A minibinder for apoptogenic protein 1

The surface this binder covers on mitochondrial apoptogenic protein 1 from Blattoidea is mostly helical. Aromatic and aliphatic side chains lie among asparagines and charged residues, with loop residues near the amino terminus completing the site.

Target sequence: MIGPPDPISNLRPVAYHVPRNEHEIEKEFRVRREEVQKWNETFWTKHNKSFIKERKEFIAANLPPNESAGTGKQTLTADEMSVFYKTFLDKNWKVHVQYNAEWYWKNIGLVIFALRVKIFKIKQRLMSDSQ

The starting minibinder has 78 residues: DDDELLLLLLQVLMNFALFDALKSRGSSGDDPAELYEAIYKMPDVQSSVYSASDSSDDAFDNFKQFFKFFRKLFRFSR

In silico complex, binder last:
């Protein structure tokens, strides 16, 4: 079950079905997927909150100081905002690389786990046919 | 099972594309705002892959968005 993207994490919530006769290896796979999902939600929630805060601070620091505090209207141009995006990417480049590396290894582990579940199901079907 | 393995492999391919895009860091005429937007949209794109496998009417649109995003990431690395 997949929902719309969360407004902060930008992740779609996923609900994993628990079958009535779930085998141990299937449960381990489901639990692992839930762990990876929670890890991913935690990262993007924290990261996006940091982005929103830093973007707001940059805009405030770079608006003309003599403008009215009647603020709700004044924004920076795309060229001015480009400075923020470059600075944010450069500052957080290690965070992004480390996140992607962690995500990559978690995905590899899930691929291996999915193969283990597939092999189990093939063996189960073969044993069922022989009886 | 086969669909789930395929979806996981597509996510691994996205990891490689993202590494290449991050390595470029907006080099050679790329707009930093576009690179950040791609990174920001990645959680939505990666989670939408499950919708493509669910046989919903939205599956075609989600798959199209995934490949469009995937091509965008490769553009940064080239």
């Amino acid at each position: 079950m997949i929902g719309p993207p969360d407004p902060i994490s930008n992740l779609r919530p996923v609900a994993y079905h628990v079958p009535r006769n779930e085998h141990e290896i299937e449960k381990e796979f489901r639990v692992r997927r839930e762990e990876v999902q929670k890890w991913n939600e935690t990262f993007w929630t924290k990261h996006n909150k940091s982005f929103i805060k830093e973007r707001k601070e940059f805009i405030a620091a770079n608006l003309p100081p003599n403008e009215s505090a009647g603020t709700g209207k004044q924004t920076l141009t795309a060229d001015e905002m480009s400075v923020f995006y470059k600075t944010f990417l450069d500052k957080n480049w290690k965070v992004h690389v480390q996140y992607n590396a962690e995500w990559y290894w978690k995905n590899i582990g899930l691929v291996i786990f999915a193969l283990r579940v597939k092999i189990f199901k093939i063996k189960q079907r073969l044993m069922s046919d022989s009886q | 099972d086969d669909d789930e393995l395929l979806l996981l492999l597509l996510q691994v391919l996205m990891n490689f594309a993202l590494f290449d895009a991050l390595k470029s860091r907006g080099s050679s005429g790329d707009d930093p705002a576009e690179l950040y937007e791609a990174i920001y949209k990645m959680p939505d794109v990666q989670s939408s892959v499950y919708s493509a496998s669910d046989s919903s009417d939205d599956a075609f649109d989600n798959f199209k968005q995934f490949f469009k995003f995937f091509r965008k990431l490769f553009r940064f690395s080239r």

The binder's first helix lies along the target from Trp93 to Lys118, while its second meets target Trp44, Tyr85, Leu89 and the loop around target Asn10. Residues belong to the binder unless identified as the target's. Each variant is made from the best design so far, the template, and compared with it. All structures here are modeled, so every binding effect is a prediction rather than a measurement.

The first variant changes leucine 8 to isoleucine and methionine 14 to glutamine, and it seems in the model to bind less strongly than the template. Leu8 rests against target Leu110 and Val111, and Met14 against target Trp103. The variant cannot be placed reliably on the target, so its contacts are unknown. Altered branching or added polarity could disturb this nonpolar packing.

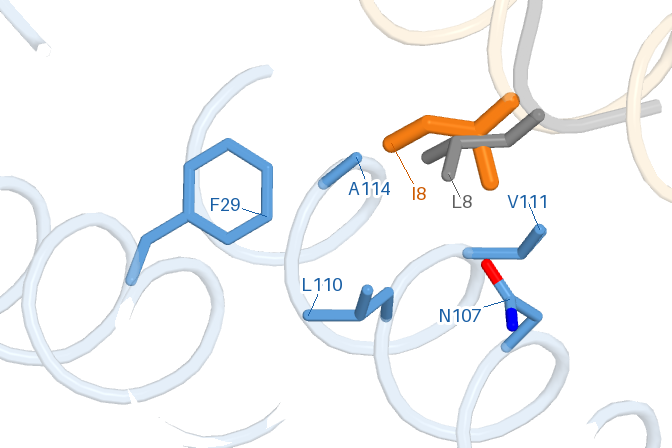
Leucine 8 to isoleucine near target Leu110 and Val111, with the old side chain gray, the new one orange and target residues blue. Only one of the repeated predictions is pictured each time, with dashes for its possible hydrogen bonds; the text goes by what most predictions agree on, which may be fewer bonds.

Following mutation of leucine 18 to isoleucine and leucine 22 to methionine, the target is expected to be bound worse than by the template. Leu18 touches target Asn100, and Leu22 meets target His96 and Val97. No dependable complex emerges, but both replacements remain hydrophobic, suggesting that shape matters.

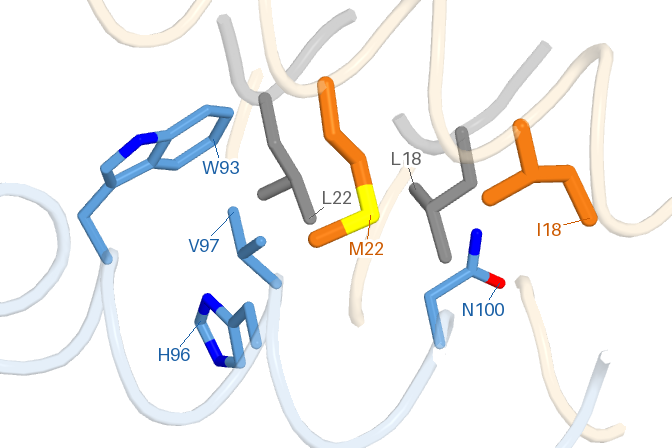
Leucine 18 to isoleucine and leucine 22 to methionine near target His96, Val97 and Asn100.

Changing phenylalanine 19 to leucine has an unfavorable predicted effect on binding. The ring lies against target Asn100 and Ala101. Leucine's placement is uncertain, though a smaller side chain plausibly covers this stretch of helix less well.

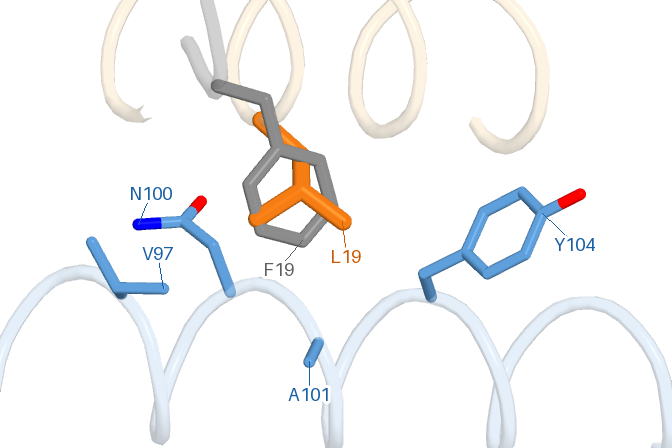
Phenylalanine 19 to leucine beside target Asn100 and Ala101.

Where isoleucine 39 is changed to tyrosine, predicted affinity slips. Ile39, on the second helix, sits against target Trp44. The variant has no clear binding arrangement; perhaps the long, rigid side chain and its hydroxyl are hard to accommodate.

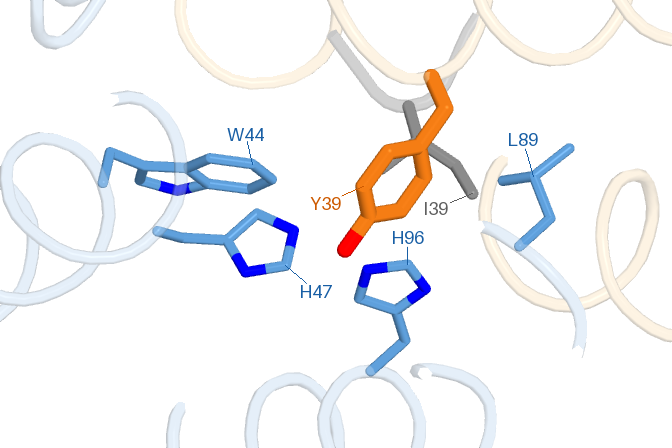
Isoleucine 39 to tyrosine among target Trp44, Leu89 and His96.

With leucine 22 to histidine, lysine 41 to serine and tyrosine 50 to valine, computed binding comes out weaker than for the template. Leu22 contacts target His96 and Val97, Lys41 grazes target Asn10, and Tyr50 covers target Ile2. The new contacts are unresolved, and the three mutations cannot be judged separately.

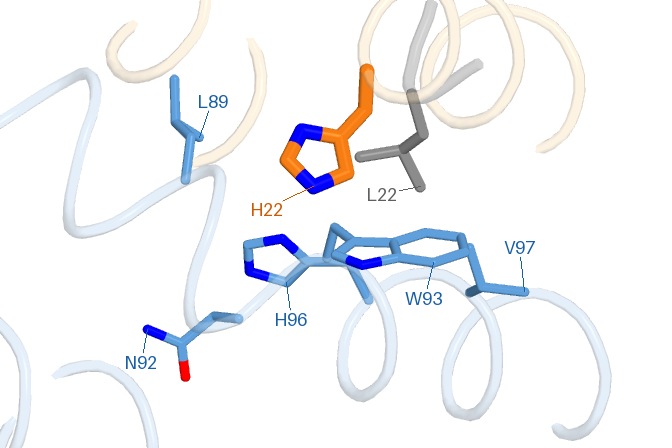
Leucine 22 to histidine near target Trp93, His96 and Val97.

A variant changing aspartate 2 to glutamate and phenylalanine 19 to isoleucine appears, by prediction, to bind less strongly. Asp2 forms a salt bridge with target Lys118, and Phe19 meets target Asn100 and Ala101. Glutamate keeps the charge, while losing the ring echoes the leucine result, but there is no trustworthy structure to distinguish their effects.

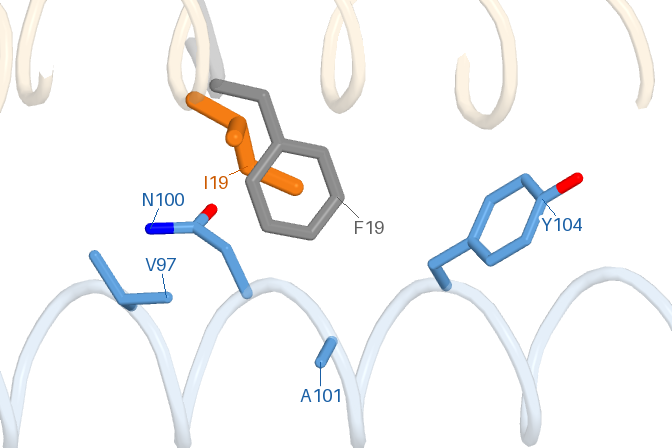
Phenylalanine 19 to isoleucine beside target Val97, Asn100 and Ala101.

After mutation of asparagine 15 to glutamine, the target is predicted to be bound less well. Asn15 hydrogen bonds to target Asn100 and Asn107 and nestles against target Trp103 and Tyr104. Glutamine cannot be positioned with confidence; in this template, its extra methylene may carry the amide past its partners.

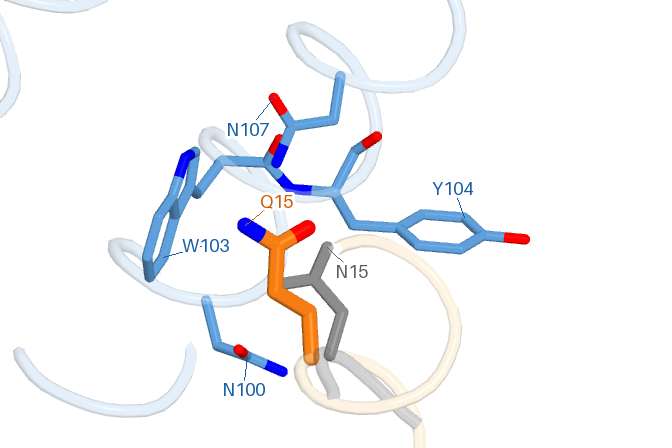
Asparagine 15 to glutamine among target Asn100, Trp103, Tyr104 and Asn107.

For glycine 26 to arginine with tyrosine 36 to tryptophan, the predicted effect is favorable. Gly26 has no steady partner, whereas Arg26 forms a salt bridge with target Asp90 and leans on target Trp93. Trp36 keeps tyrosine's contacts with target Phe51, Tyr85, Phe88 and Leu89 and adds target His47, so the larger ring may fill this aromatic patch better.

Elsewhere, Phe19 and Lys23 reach target Trp93 and Ile39 reaches target His96, while Asn15 loses part of its hydrogen bonding and Leu18 leaves target Asn100. Neither mutation can be credited alone, and both enter the template.

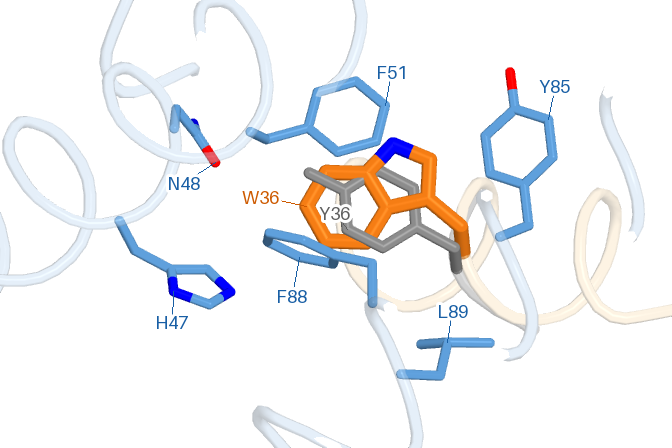
Tyrosine 36 to tryptophan among target His47, Phe51, Tyr85, Phe88 and Leu89.

Where aspartate 2 is changed to glutamate, arginine 26 to glutamate and aspartate 44 to proline, predicted affinity falls steeply. The original residues form salt bridges with target Lys118, Asp90 and Arg12, respectively, and Asp44 also shares a backbone hydrogen bond with target Asn10. No reliable complex results. Glu26 may repel target Asp90, and proline, lacking both charge and an amide hydrogen, may distort the second helix.

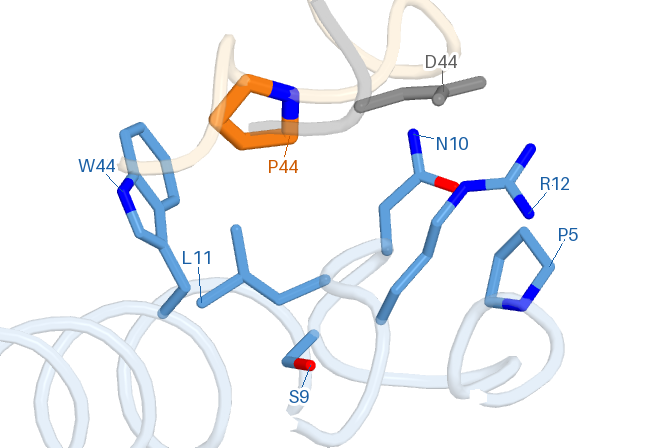
Aspartate 44 to proline beside target Asn10 and Arg12.

With glutamine 11 to phenylalanine, tyrosine 40 to glutamine and glutamine 46 to serine, modeled binding comes out weaker. Gln11 contacts target Trp103 and Asn107, but Phe11 only brushes the latter. Gln40 gives up tyrosine's contacts with target Asn10 and hydrogen bonds to target Asn48. Ser46 still touches target Trp103 but loses the hydrogen bonds to target Asn40 and Tyr99, probably because it is too short.

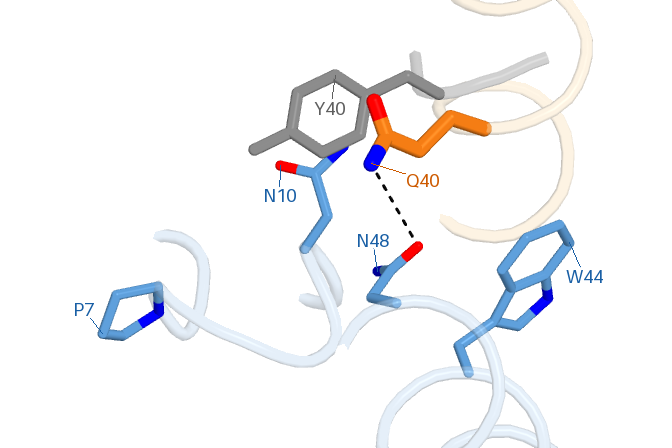
Tyrosine 40 to glutamine near target Asn10 and Asn48.

The isoleucine 39 to methionine variant seems in the model to bind about as strongly as the template. Methionine retains the contacts with target Trp44 and His96 and extends to target Leu89. A flexible nonpolar chain apparently fits more easily than tyrosine, but brings no clear benefit, so Ile39 stays.

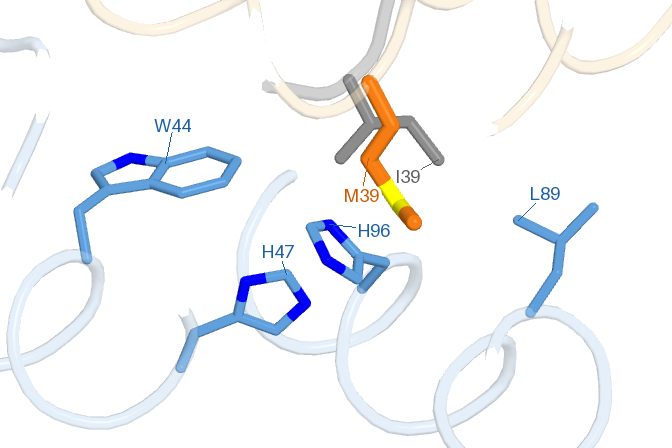
Isoleucine 39 to methionine among target Trp44, Leu89 and His96.

Following mutation of proline 43 to serine, the target is expected to be bound about as well as before. Serine keeps proline's contact with target Trp44 but releases target Asn10 and Leu11. New packing of Tyr50 against target Val36, Gln37 and Asn40 may compensate. The template retains proline.

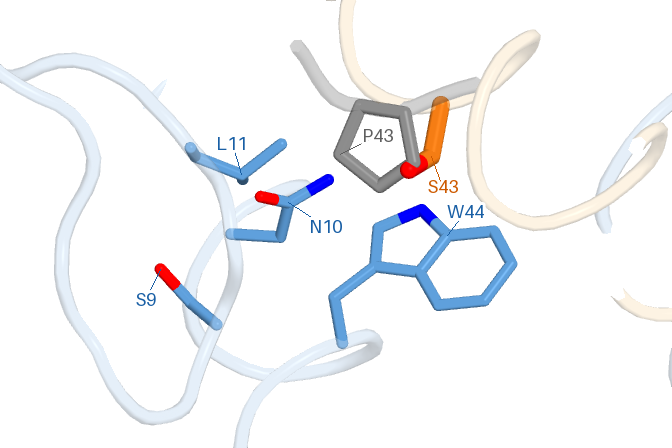
Proline 43 to serine beside target Asn10, Leu11 and Trp44.

Changing arginine 26 to lysine, isoleucine 39 to phenylalanine and lysine 41 to glutamate is predicted to be unfavorable. Lys26 preserves the salt bridge to target Asp90, Phe39 still meets target Trp44 and His96, and position 41 still skims target Asn10. These contacts do not explain the decline, although farther away Glu4 loses target Phe29 and Leu5 loses target Leu115.

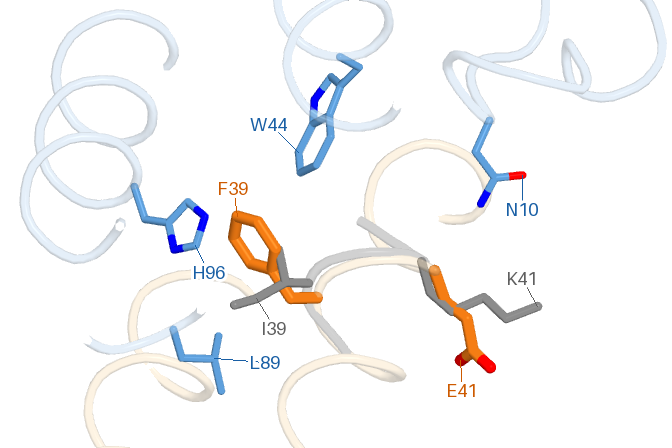
Isoleucine 39 to phenylalanine and lysine 41 to glutamate near target Asn10, Trp44 and His96.

Where arginine 26 is changed to glutamine, predicted affinity is essentially preserved. Glutamine lies against target Trp93 without the salt bridge to target Asp90, while Asn15 regains hydrogen bonds to target Asn100 and Asn107. The salt bridge thus appears dispensable, though Arg26 remains in the template.

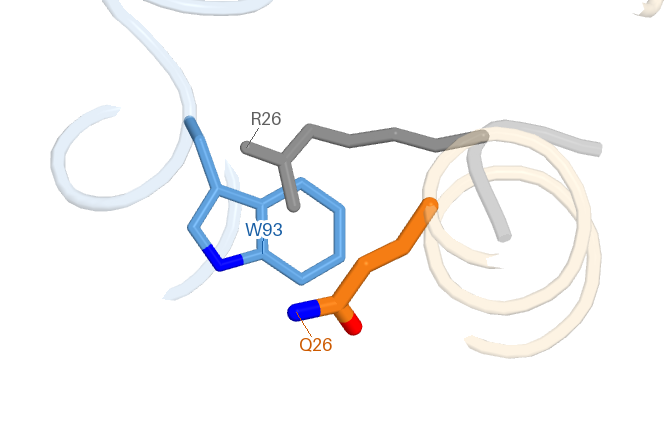
Arginine 26 to glutamine beside target Trp93, with the old binder superimposed on the new pose.

With asparagine 15 to glutamine, leucine 18 to phenylalanine and serine 51 to glutamate, computed binding comes out stronger. Gln15 keeps the hydrogen bond to target Asn100 and the contact with target Trp103. Phe18, like the leucine it replaces, has no steady target partner, and Glu51 settles against target Ile2, which serine hardly reaches.

All three mutations are carried forward. Gln15 alone was unfavorable in the starting design, so either its surroundings now suit it or its companions outweigh its cost.

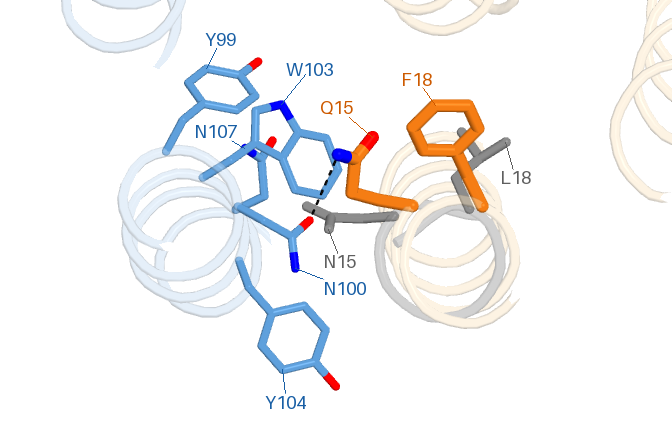
Asparagine 15 to glutamine and leucine 18 to phenylalanine near target Asn100 and Trp103.

The tyrosine 40 to glutamine variant appears, by prediction, to bind more strongly than the template. Tyrosine rests against target Asn10 and Asn48; glutamine keeps the backbone hydrogen bond to the former and adds a hydrogen bond to the latter. An amide plausibly complements these polar neighbors better than a ring. Trp36 also gains target His96, and Met42 gains target Tyr99.

Gln40 joins the template. Its earlier appearance in a lower-ranked variant shows why a combined result cannot settle the value of each mutation.

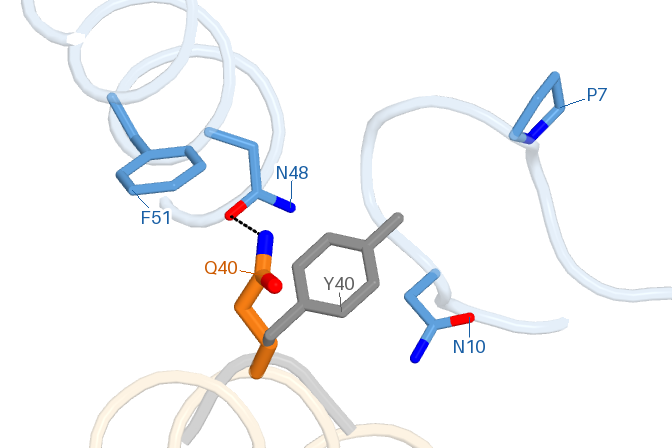
Tyrosine 40 to glutamine near target Asn10, Asn48 and Phe51.

Following mutation of glutamate 4 to aspartate, arginine 26 to proline and alanine 33 to glycine, the target is expected to be bound far worse. Asp4 keeps the salt bridge to target Arg33 but no longer packs against it. Pro26 touches target Trp93 but loses target Asp90, and Gly33 all but loses target Tyr85. Since glutamine at position 26 is tolerated without a salt bridge, helix destabilization by proline and glycine is a likelier explanation than the lost charge.

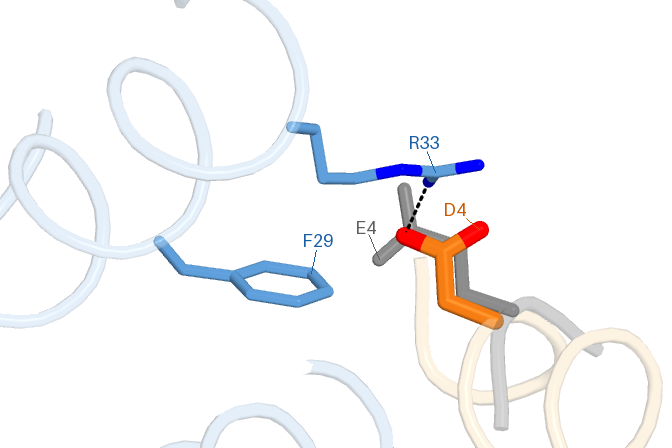
Glutamate 4 to aspartate beside target Phe29 and Arg33.

For leucine 8 to tyrosine, glutamine 15 to asparagine and glutamate 51 to glutamine, the predicted effect is unfavorable. Tyr8 keeps target Phe29 and Leu110 but trades target Val111 for target Arg33. Asn15 retains the hydrogen bond to target Asn100 and adds contact with target Tyr104. In this template Glu51 forms a salt bridge with target Arg12, which neutral Gln51 merely touches. Poorer nonpolar fit or the lost charge pair could be responsible.

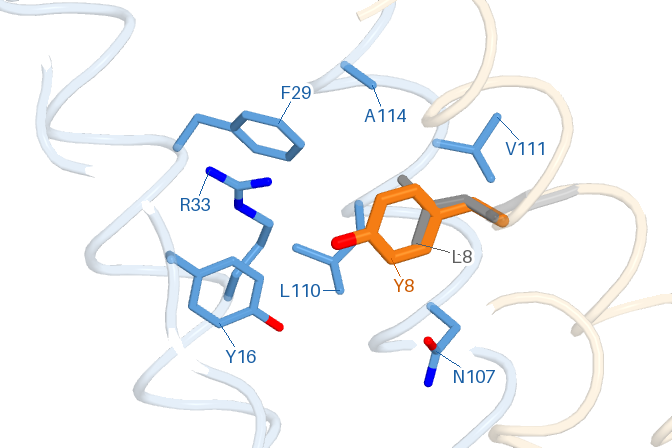
Leucine 8 to tyrosine among target Phe29, Arg33, Leu110 and Val111.

The best design overall carries Gln15, Phe18, Arg26, Trp36, Gln40 and Glu51, and is predicted to bind far better than the starting design, with a confidently modeled interface.

Final sequence: DDDELLLLLLQVLMQFAFFDALKSRRSSGDDPAELWEAIQKMPDVQSSVYEASDSSDDAFDNFKQFFKFFRKLFRFSR

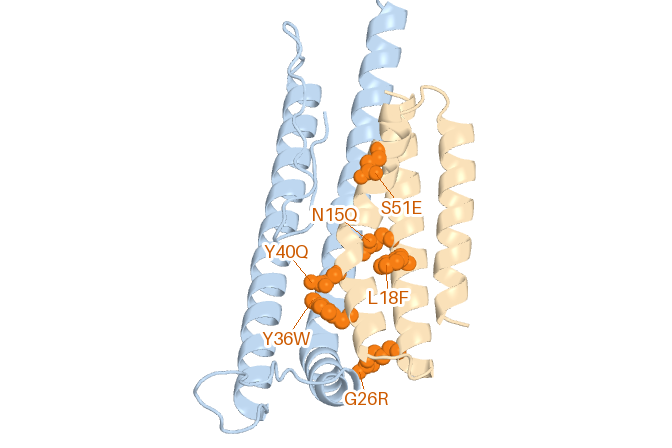
The final complex, with the target pale blue, the binder pale orange and side chains that differ from the start as orange spheres.

The predictions favor a binder with nonpolar anchors on both helices. On the first, Leu5, Leu8 and Leu9 cover the patch around target Val111, and position 19 prefers phenylalanine to leucine or isoleucine beside target Asn100. On the second, tryptophan at 36 occupies the aromatic patch around target Phe51 and Tyr85, and isoleucine or methionine at 39 suits target Trp44.

Around these anchors, the favored design places glutamines at 15, 40 and 46 to hydrogen bond with target Asn100, Asn48 and Asn40, with the clearest evidence at position 40. Acidic residues at 1, 2, 4 and 51 face target Lys121, Lys118, Arg33 and Arg12, and position 26 accepts arginine or glutamine against target Trp93. The predictions argue against removing the ring at 19 or introducing one at 39. Less certainly, because the mutations came in groups, they disfavor an acid near target Asp90, a short side chain at 46, and new prolines or glycines in the interface helices.